How does a small antibody domain hold on to a small helical protein, and which changes to its side chains help? The target here is a carrier domain-containing protein from Actinomycetes, a family whose members ferry chemical intermediates between enzymes. Its sequence is MTKARELVGLCIANPELLDGLEEGADLRDAGLNSGEFVLIALRIEEEIDRPLEDEEMDTLSTLADIEAILSAAPSAQGQG

The binder is a nanobody, a single antibody domain of 112 residues, and the starting sequence is EVQLVESGGGLVQAGGSLRLSCVASGITISDDILAWYRQPPGNERDWVATIAGDRTWYADSVKGRFTVSRDNAKNTLYLQMNSLEPEDTATYYCWDFTHDIWGQGTLVTVSS

Modelled complex:
Amino acid sequence: MTKARELVGLCIANPELLDGLEEGADLRDAGLNSGEFVLIALRIEEEIDRPLEDEEMDTLSTLADIEAILSAAPSAQGQG
Amino acid sequence: EVQLVESGGGLVQAGGSLRLSCVASGITISDDILAWYRQPPGNERDWVATIAGDRTWYADSVKGRFTVSRDNAKNTLYLQMNSLEPEDTATYYCWDFTHDIWGQGTLVTVSS
Repeated sequence: MTKARELVGLCIANPELLDGLEEGADLRDAGLNSGEFVLIALRIEEEIDRPLEDEEMDTLSTLADIEAILSAAPSAQGQG
Repeated sequence: EVQLVESGGGLVQAGGSLRLSCVASGITISDDILAWYRQPPGNERDWVATIAGDRTWYADSVKGRFTVSRDNAKNTLYLQMNSLEPEDTATYYCWDFTHDIWGQGTLVTVSS
């Protein structure tokens, strides 16, 4: 289970939406709403210990987009 | 024990206003991500508003009419609802996303 899948699963009311979902599939098409994206963005900022840029917010469409952000930032715990 | 308790729901006429309260006990909510959700009769639970620190977000359907706020001294989350419409009829839930705790819900009925 990727960090992106784990993070998103905690932010949505129906985590089974992620079962079998491709990493490049549009999350809005899968059923995520605007409020769930707000929670996802806030959880990402907590993980990377910085605010997301507007461009990063605009690219949050897929699990792959989220994973790329999480993987690019060093953890606050000092473990990559 | 950790609890969130909503109050302030009831019957209100269309165009009216209502303020919901969500009092937390057993935890301090001042640094938490907090949200309001609502479940209209026979429908899925819908997101209404989120507050984190001084930042707030709203669903398009309530923007300009609802205001989420927090009183850290009273450990209480609020939802001020103005210009209420019958479509706002729902059970309203507060959610502490940080601790993953839901309140029991308070029913709001908006009559024409």

Residues in both chains are counted straight along the sequence shown. Every structure here is modelled, and every gain or loss in binding is a model's forecast, not a laboratory observation.

How does the starting design sit? Its middle rests on a greasy helical patch of the target. In the binder's first loop, I33 packs against target L42. From the framework, W47 covers target S34, G35 and V38. In the second loop, T50 touches V38, W57 lies over V38 and L42, and R55 forms a salt bridge with target E45. In the third loop, W95 packs on L39, and F97 on L39 and C11. Binder residues T98 and D100 have no steady partner. This is the first template, against which the first candidate is judged.

What happens if the third loop is rewritten with F to P at position 97, T to D at position 98 and D to K at position 100? This candidate is a better predicted binder, and all three substitutions enter the template. P97 keeps the contact with target L39 but gives up C11. D98 now forms a salt bridge with target R43, and the K100 side chain hydrogen-bonds to the backbone of L10. I33 adds a contact with L39, while W95 loses its own. The likely gain is that two idle positions now make polar contacts, with D98's negative charge suiting a positive arginine, though the three changes cannot be separated.

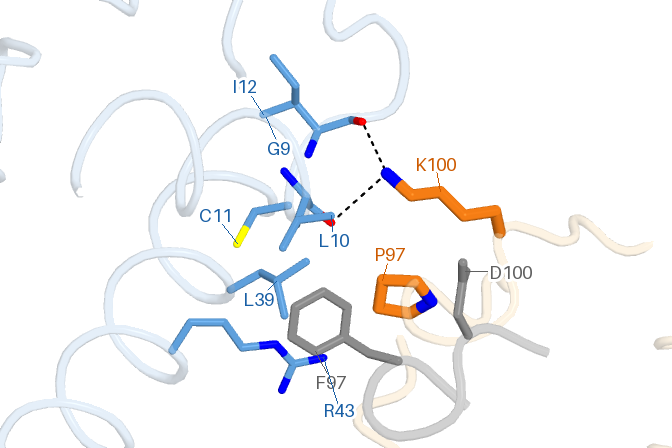
F97P and D100K in close-up, old side chains gray, new ones orange, and target residues including L10, C11, L39 and R43 blue. Each close-up shows one of several predicted models, with close polar atoms joined by dashes; some don't hold up in repeat predictions, and the text doesn't count them.

Can the second loop and the new lysine both take more neutral side chains: A to N at position 52, R to Y at position 55, and K to Y at position 100? The prediction puts this candidate far behind, so the template stays. In the template, A52 lies lightly against target L42, R55 pairs with E45, and K100 holds the L10 backbone. The model no longer places the variant with confidence, so its new contacts can't be read. Losing two positive charges, one of them paired with a target glutamate, probably hurts, but the share of each substitution is unknown.

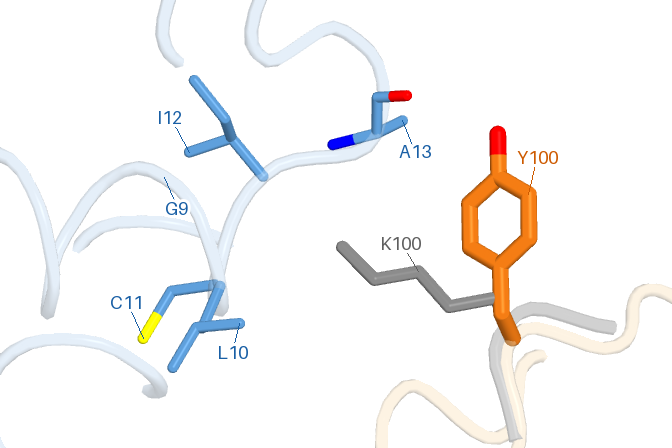
K100Y laid onto the earlier design's pose, near target residues G9, L10, I12 and A13.

Does the greasy patch care which greasy side chain it meets? Try I to F at position 33, W to L at position 57 and W to I at position 95. The trio is predicted to destabilize the complex badly, and it is dropped. I33 had been touching target L39 and L42, and W57 had covered V38 and L42, while W95 had no steady contact. No trustworthy arrangement emerges for the replacements. One plausible cause is the loss of W57's broad aromatic surface, though the other two changes may matter as much.

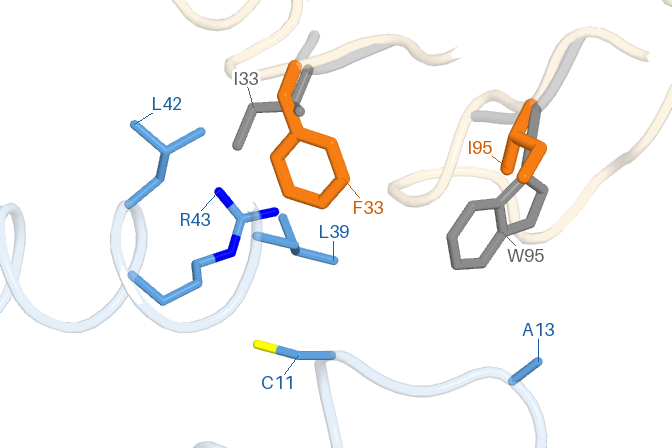
I33F and W95I laid onto the earlier design's pose, with target residues C11, A13, L39 and L42.

What if a charge goes into the first loop while the third is altered: I to R at position 33, P to L at position 97, D to S at position 98 and K to H at position 100? By the score this candidate is far inferior, and the template is unchanged. The substitutions replace a residue packed on target L39 and L42, a proline on L39, the partner of R43 and the lysine on the L10 backbone. Where the new side chains settle is unclear. A charged arginine is an awkward fit for two leucines, which may be part of the trouble.

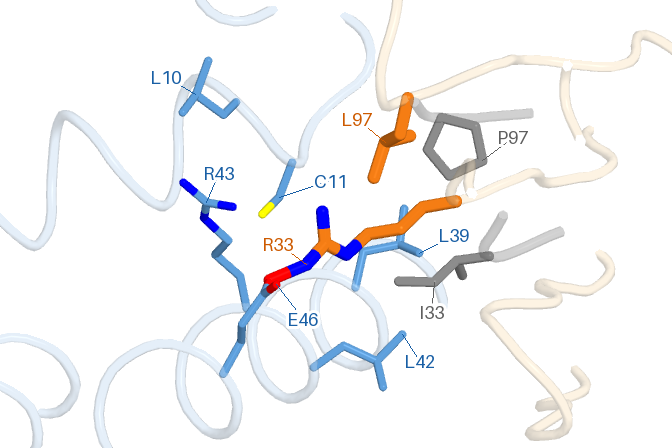
I33R and P97L in close-up, with target residues L39, L42, R43 and E46 among those drawn.

Could the second loop tolerate T to E at position 50, A to S at position 52 and R to F at position 55? It falls a long way behind in the prediction, and none of the three is kept. T50 sits on target V38, A52 brushes L42, and R55 pairs with E45; the variant has no reliable pose to compare. Here a negative charge arrives beside a valine while a positive one opposite a glutamate disappears, so a poorer match in charge is a reasonable suspicion.

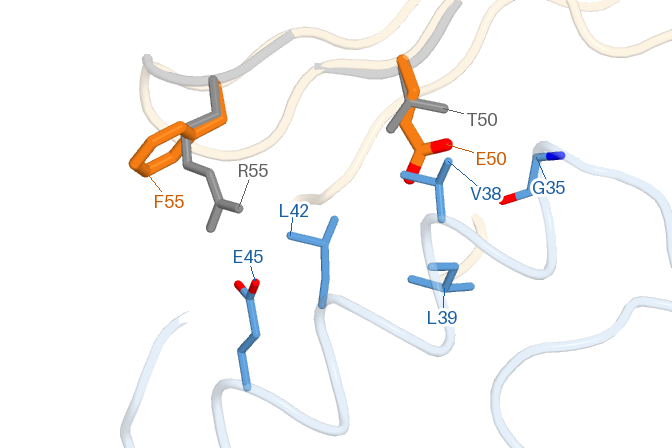
T50E and R55F laid onto the earlier design's pose, with target residues V38, L42 and E45 among those drawn.

What if all three charged contacts are neutralized at once, with R to Y at position 55, D to I at position 98 and K to L at position 100? This is a much poorer predicted binder, and the template holds. The template's side chains meet target E45, R43 and the L10 backbone respectively. The replacements cannot form the two salt bridges, and isoleucine and leucine have no polar group to offer. That loss probably explains much of the fall, even though the variant's own pose is uncertain.

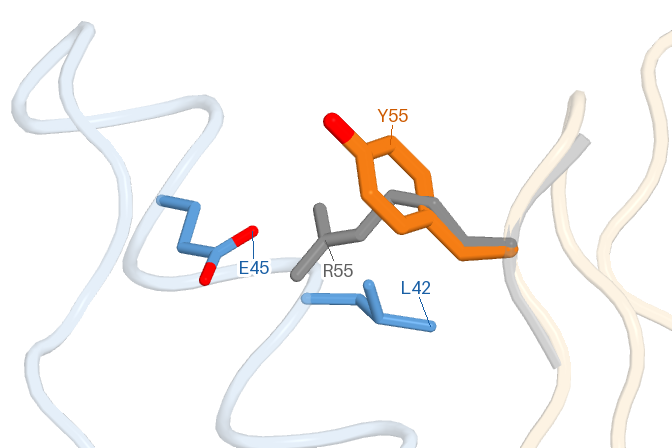
R55Y laid onto the earlier design's pose, beside target residues L42 and E45.

Can a different set of contacts do the same job? Take W to Y at position 57, P to L at position 97, D to H at position 98 and K to N at position 100. The candidate comes out behind, plainly but not disastrously, and is set aside. This time its contacts are visible. Y57 still covers target V38 and L42. L97 leaves L39 for C11 and R43, H98 swaps the R43 salt bridge for contact and a hydrogen bond with E46, and N100 only grazes L10. Binder Y37 and W95 gain contacts with L39, and W95 also reaches C11, while I33 lets go of L39. More packing does not rescue it; the lost salt bridge may be one reason.

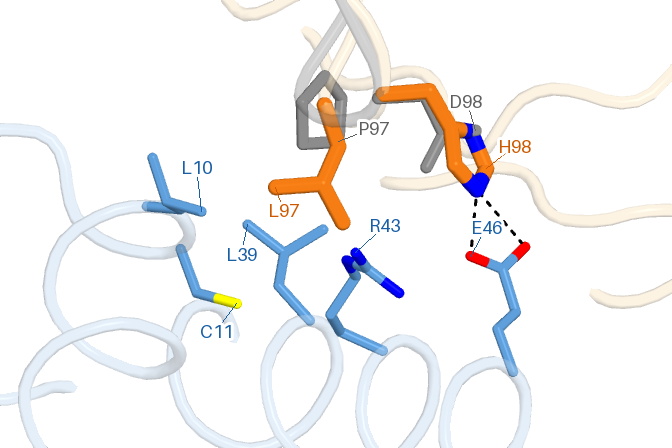
P97L and D98H, with the old binder laid onto the new pose, near target residues C11, L39, R43 and E46.

Would more grease and an extra charge in the second loop help: T to L at position 50, A to K at position 52 and W to F at position 57, along with K to I at position 100? No, it is a poorer predicted binder, and the template stands. L50 touches target V38 and L39, where T50 touched only V38. K52 packs on L42 and gains a salt bridge with E46. F57, however, keeps V38 and loses L42, and I100 merely skims L10. Since isoleucine's side chain cannot hydrogen-bond, the loss of K100's polar contact may outweigh those gains.

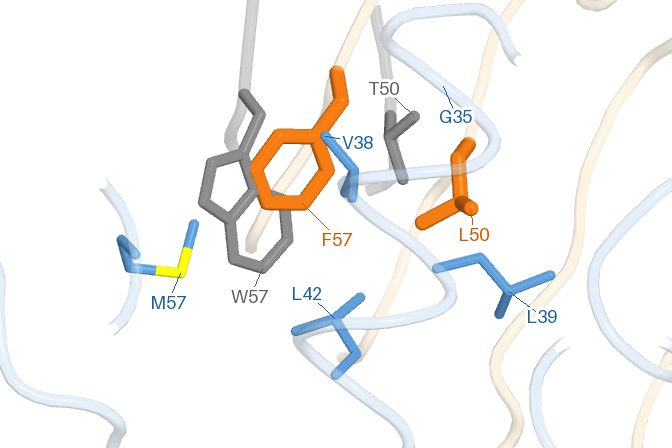
T50L and W57F in close-up, with target residues V38, L39 and L42 among those drawn.

What do gentler changes do? Consider I to V at position 33, D to E at position 54, W to F at position 57 and W to Y at position 95. This group is predicted to stabilize the complex, and all four substitutions become part of the template. V33 keeps target L39 and L42, and F57 keeps V38 and L42, so smaller side chains preserve the packing. E54 remains without a steady contact, and Y95 just reaches A13. The contacts barely change, so they don't explain the improvement.

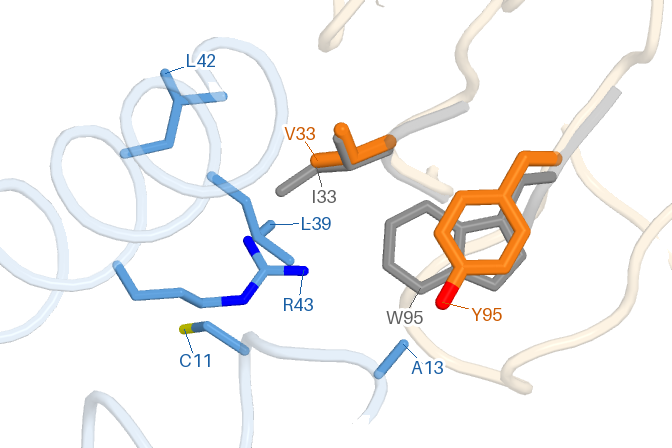
I33V and W95Y in close-up, near target residues A13, L39 and L42.

In this updated template, A52 packs on target L42 and K100 hydrogen-bonds to the backbone of I12. What follows from A to P at position 52, F to I at position 57, Y to L at position 95 and P to A at position 97? The candidate is far inferior by the score, and nothing carries over. The template's side chains there touch L42, V38 with L42, A13 and L39 in turn. The model offers no dependable view of what replaces them. Isoleucine lacks phenylalanine's flat aromatic face, which may weaken the cover over V38 and L42, but four changes are tangled together.

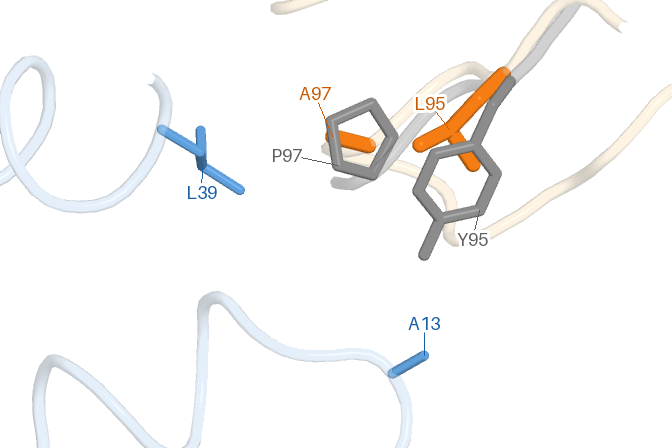
Y95L and P97A laid onto the earlier design's pose, beside target residues A13 and L39.

Suppose position 100 keeps its positive charge, K to R, while position 57 goes from F to E and position 95 from Y to S. Is that charge enough? It is not: the complex is predicted to be strongly destabilized, and the template is retained. F57 had covered target V38 and L42, Y95 had brushed A13, and K100 had held the I12 backbone. With the variant's placement in doubt, the clearest suspect is E57, a charged side chain set against a greasy surface.

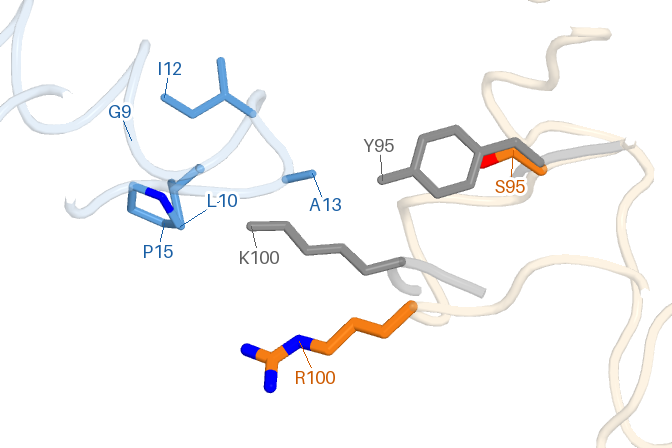
Y95S and K100R laid onto the earlier design's pose, with target residues G9, L10, I12 and A13.

What if that arginine at position 100 returns with T to D at position 50, R to Y at position 55 and Y to L at position 95? Again the prediction drops sharply, and the template does not move. T50 had rested on target V38, R55 had paired with E45, Y95 had grazed A13, and K100 had reached I12. No settled pose shows what the new side chains do. A negative charge beside V38 and the loss of R55's charge are both plausible costs.

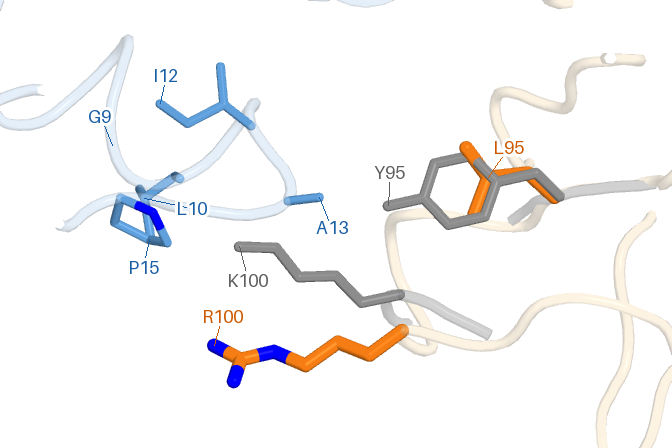
Y95L and K100R laid onto the earlier design's pose, with target residues L10, I12 and A13.

Surely near-relatives are safer? Test T to S at position 50, F to Y at position 57 and Y to F at position 95. Even so, this is a much poorer predicted binder and is discarded. In the template, T50 meets target V38, F57 meets V38 and L42, and Y95 lightly meets A13. The substitutions are modest in size, and both aromatic positions stay aromatic. The contacts offer no clear reason for so large a fall, and the variant's pose is not secure enough to supply one.

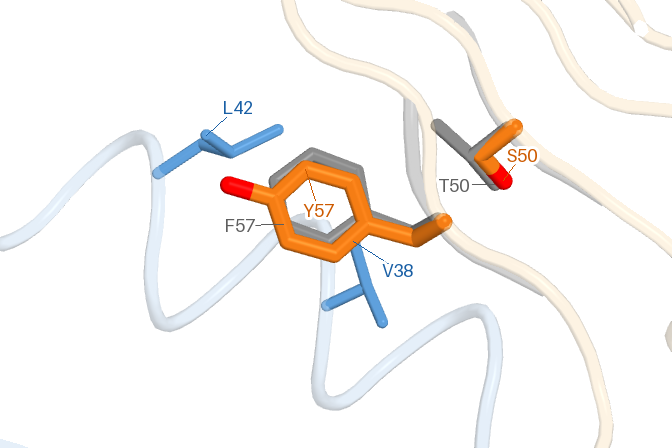
T50S and F57Y laid onto the earlier design's pose, above target residues V38 and L42.

Is a negative charge at position 98 all that matters? D to E there comes with F to T at position 57 and P to I at position 97. The candidate lands far behind in the prediction, leaving the template intact. D98 had bridged to target R43, F57 had covered V38 and L42, and P97 had packed on L39. Glutamate keeps the charge but is longer, and whether it still finds R43 can't be told. Small, polar threonine offers less greasy surface than phenylalanine, a likely contributor.

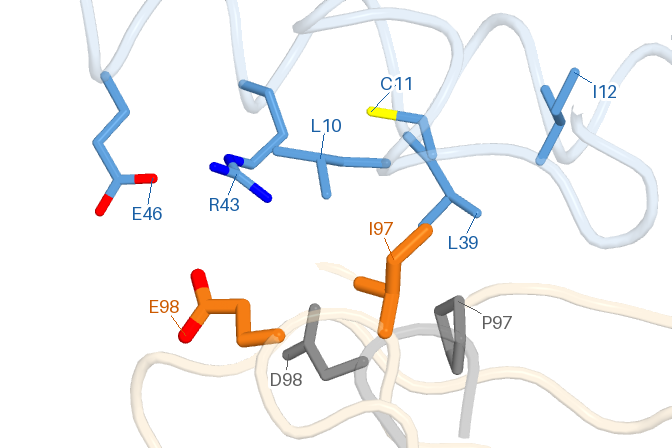
P97I and D98E in close-up, with target residues C11, L39, R43 and E46 among those drawn.

Now reverse that charge with D to R at position 98, alongside V to T at position 33 and T to V at position 50. How does it fare? Very badly: the score places it well below the template, which is kept. V33 had packed on target L39 and L42, T50 on V38, and D98 had paired with R43. The new contacts can't be trusted, but an arginine facing an arginine would repel, a probable part of the loss.

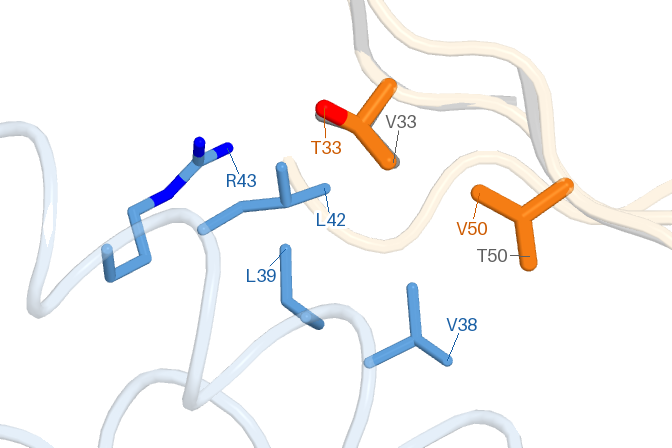
V33T and T50V laid onto the earlier design's pose, near target residues V38, L39 and L42.

If the surface is greasy, will other greasy side chains do? Use V to M at position 33, F to L at position 57 and P to I at position 97. The complex is predicted to be much less stable, and the template survives. These positions had covered target L39 and L42, V38 and L42, and L39. Every replacement is still hydrophobic, so greasiness alone seems insufficient; the different shapes may fit less well, though no firm pose confirms it.

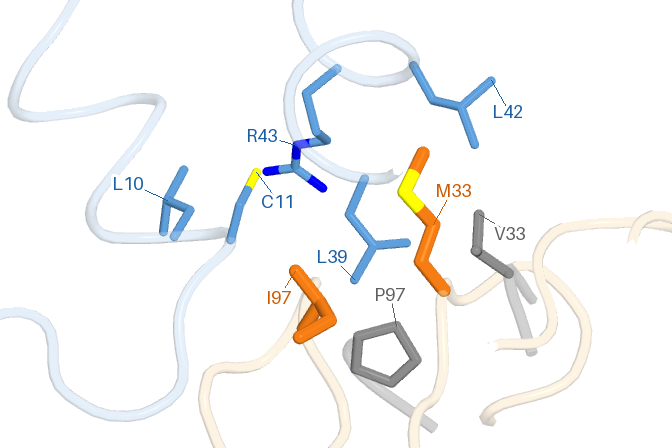
V33M and P97I in close-up, with target residues C11, L39 and L42 among those drawn.

Can the design give up a salt bridge? Here D to N at position 31 and H to G at position 99 join R to Q at position 55. This candidate is superior by the score, and all three substitutions are adopted. N31 and G99, like the residues they replace, have no steady target contact. Q55 gives up the pairing with target E45 and only skims L42, while V33 loses L42. On contacts alone this should look weaker, so the listed contacts do not explain the gain.

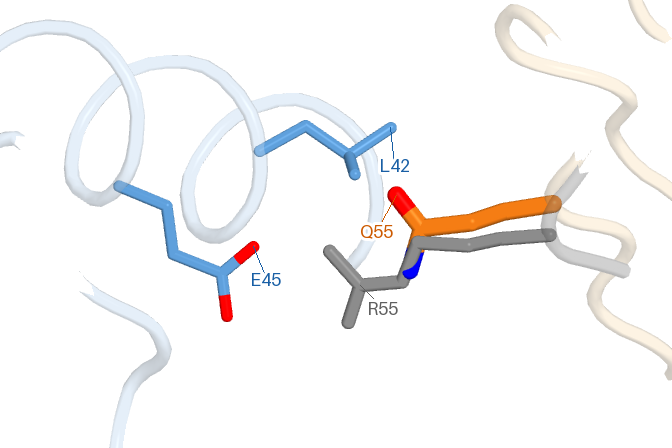
R55Q in close-up, beside target residues L42 and E45.

That candidate is the best design overall, predicted to be a far better binder than the start, with moderate confidence in its interface. Its sequence is EVQLVESGGGLVQAGGSLRLSCVASGITISNDVLAWYRQPPGNERDWVATIAGEQTFYADSVKGRFTVSRDNAKNTLYLQMNSLEPEDTATYYCYDPDGKIWGQGTLVTVSS

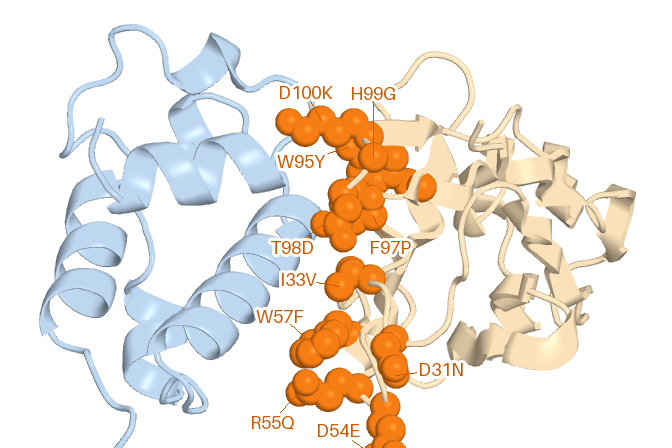
The whole final complex, target pale blue and binder pale orange, with side chains that differ from the start as orange spheres.

So what does this target want from a binder? The predictions favor a compact greasy center framed by a few well-placed polar contacts. W47, never altered, covers target S34, G35 and V38. Position 57 favors a broad aromatic, with phenylalanine in the final design over V38 and L42; leucine, isoleucine, threonine and glutamate all appear in failed groups, and so does tyrosine, even where it keeps both contacts. Position 33 favors a modest branched greasy residue, valine or isoleucine, against L39. Threonine at position 50, on V38, outlasts every alternative tried, whether charged, greasy or smaller.

In the third loop, proline at position 97 keeps L39 covered, aspartate at position 98 answers R43, and lysine at position 100 reaches the backbone of G9 and I12. No replacement at these three positions succeeds once they are in place, not even glutamate for the aspartate or arginine for the lysine. Position 55 is subtler: tyrosine and phenylalanine appear only in failures, yet glutamine is accepted without the salt bridge to E45.

What is best avoided is charge against the V38, L39 and L42 patch, and trading away the R43 pairing or the lysine's backbone contact for extra grease. Hold all this with some doubt, because every candidate changes several residues at once and no single substitution is tested alone.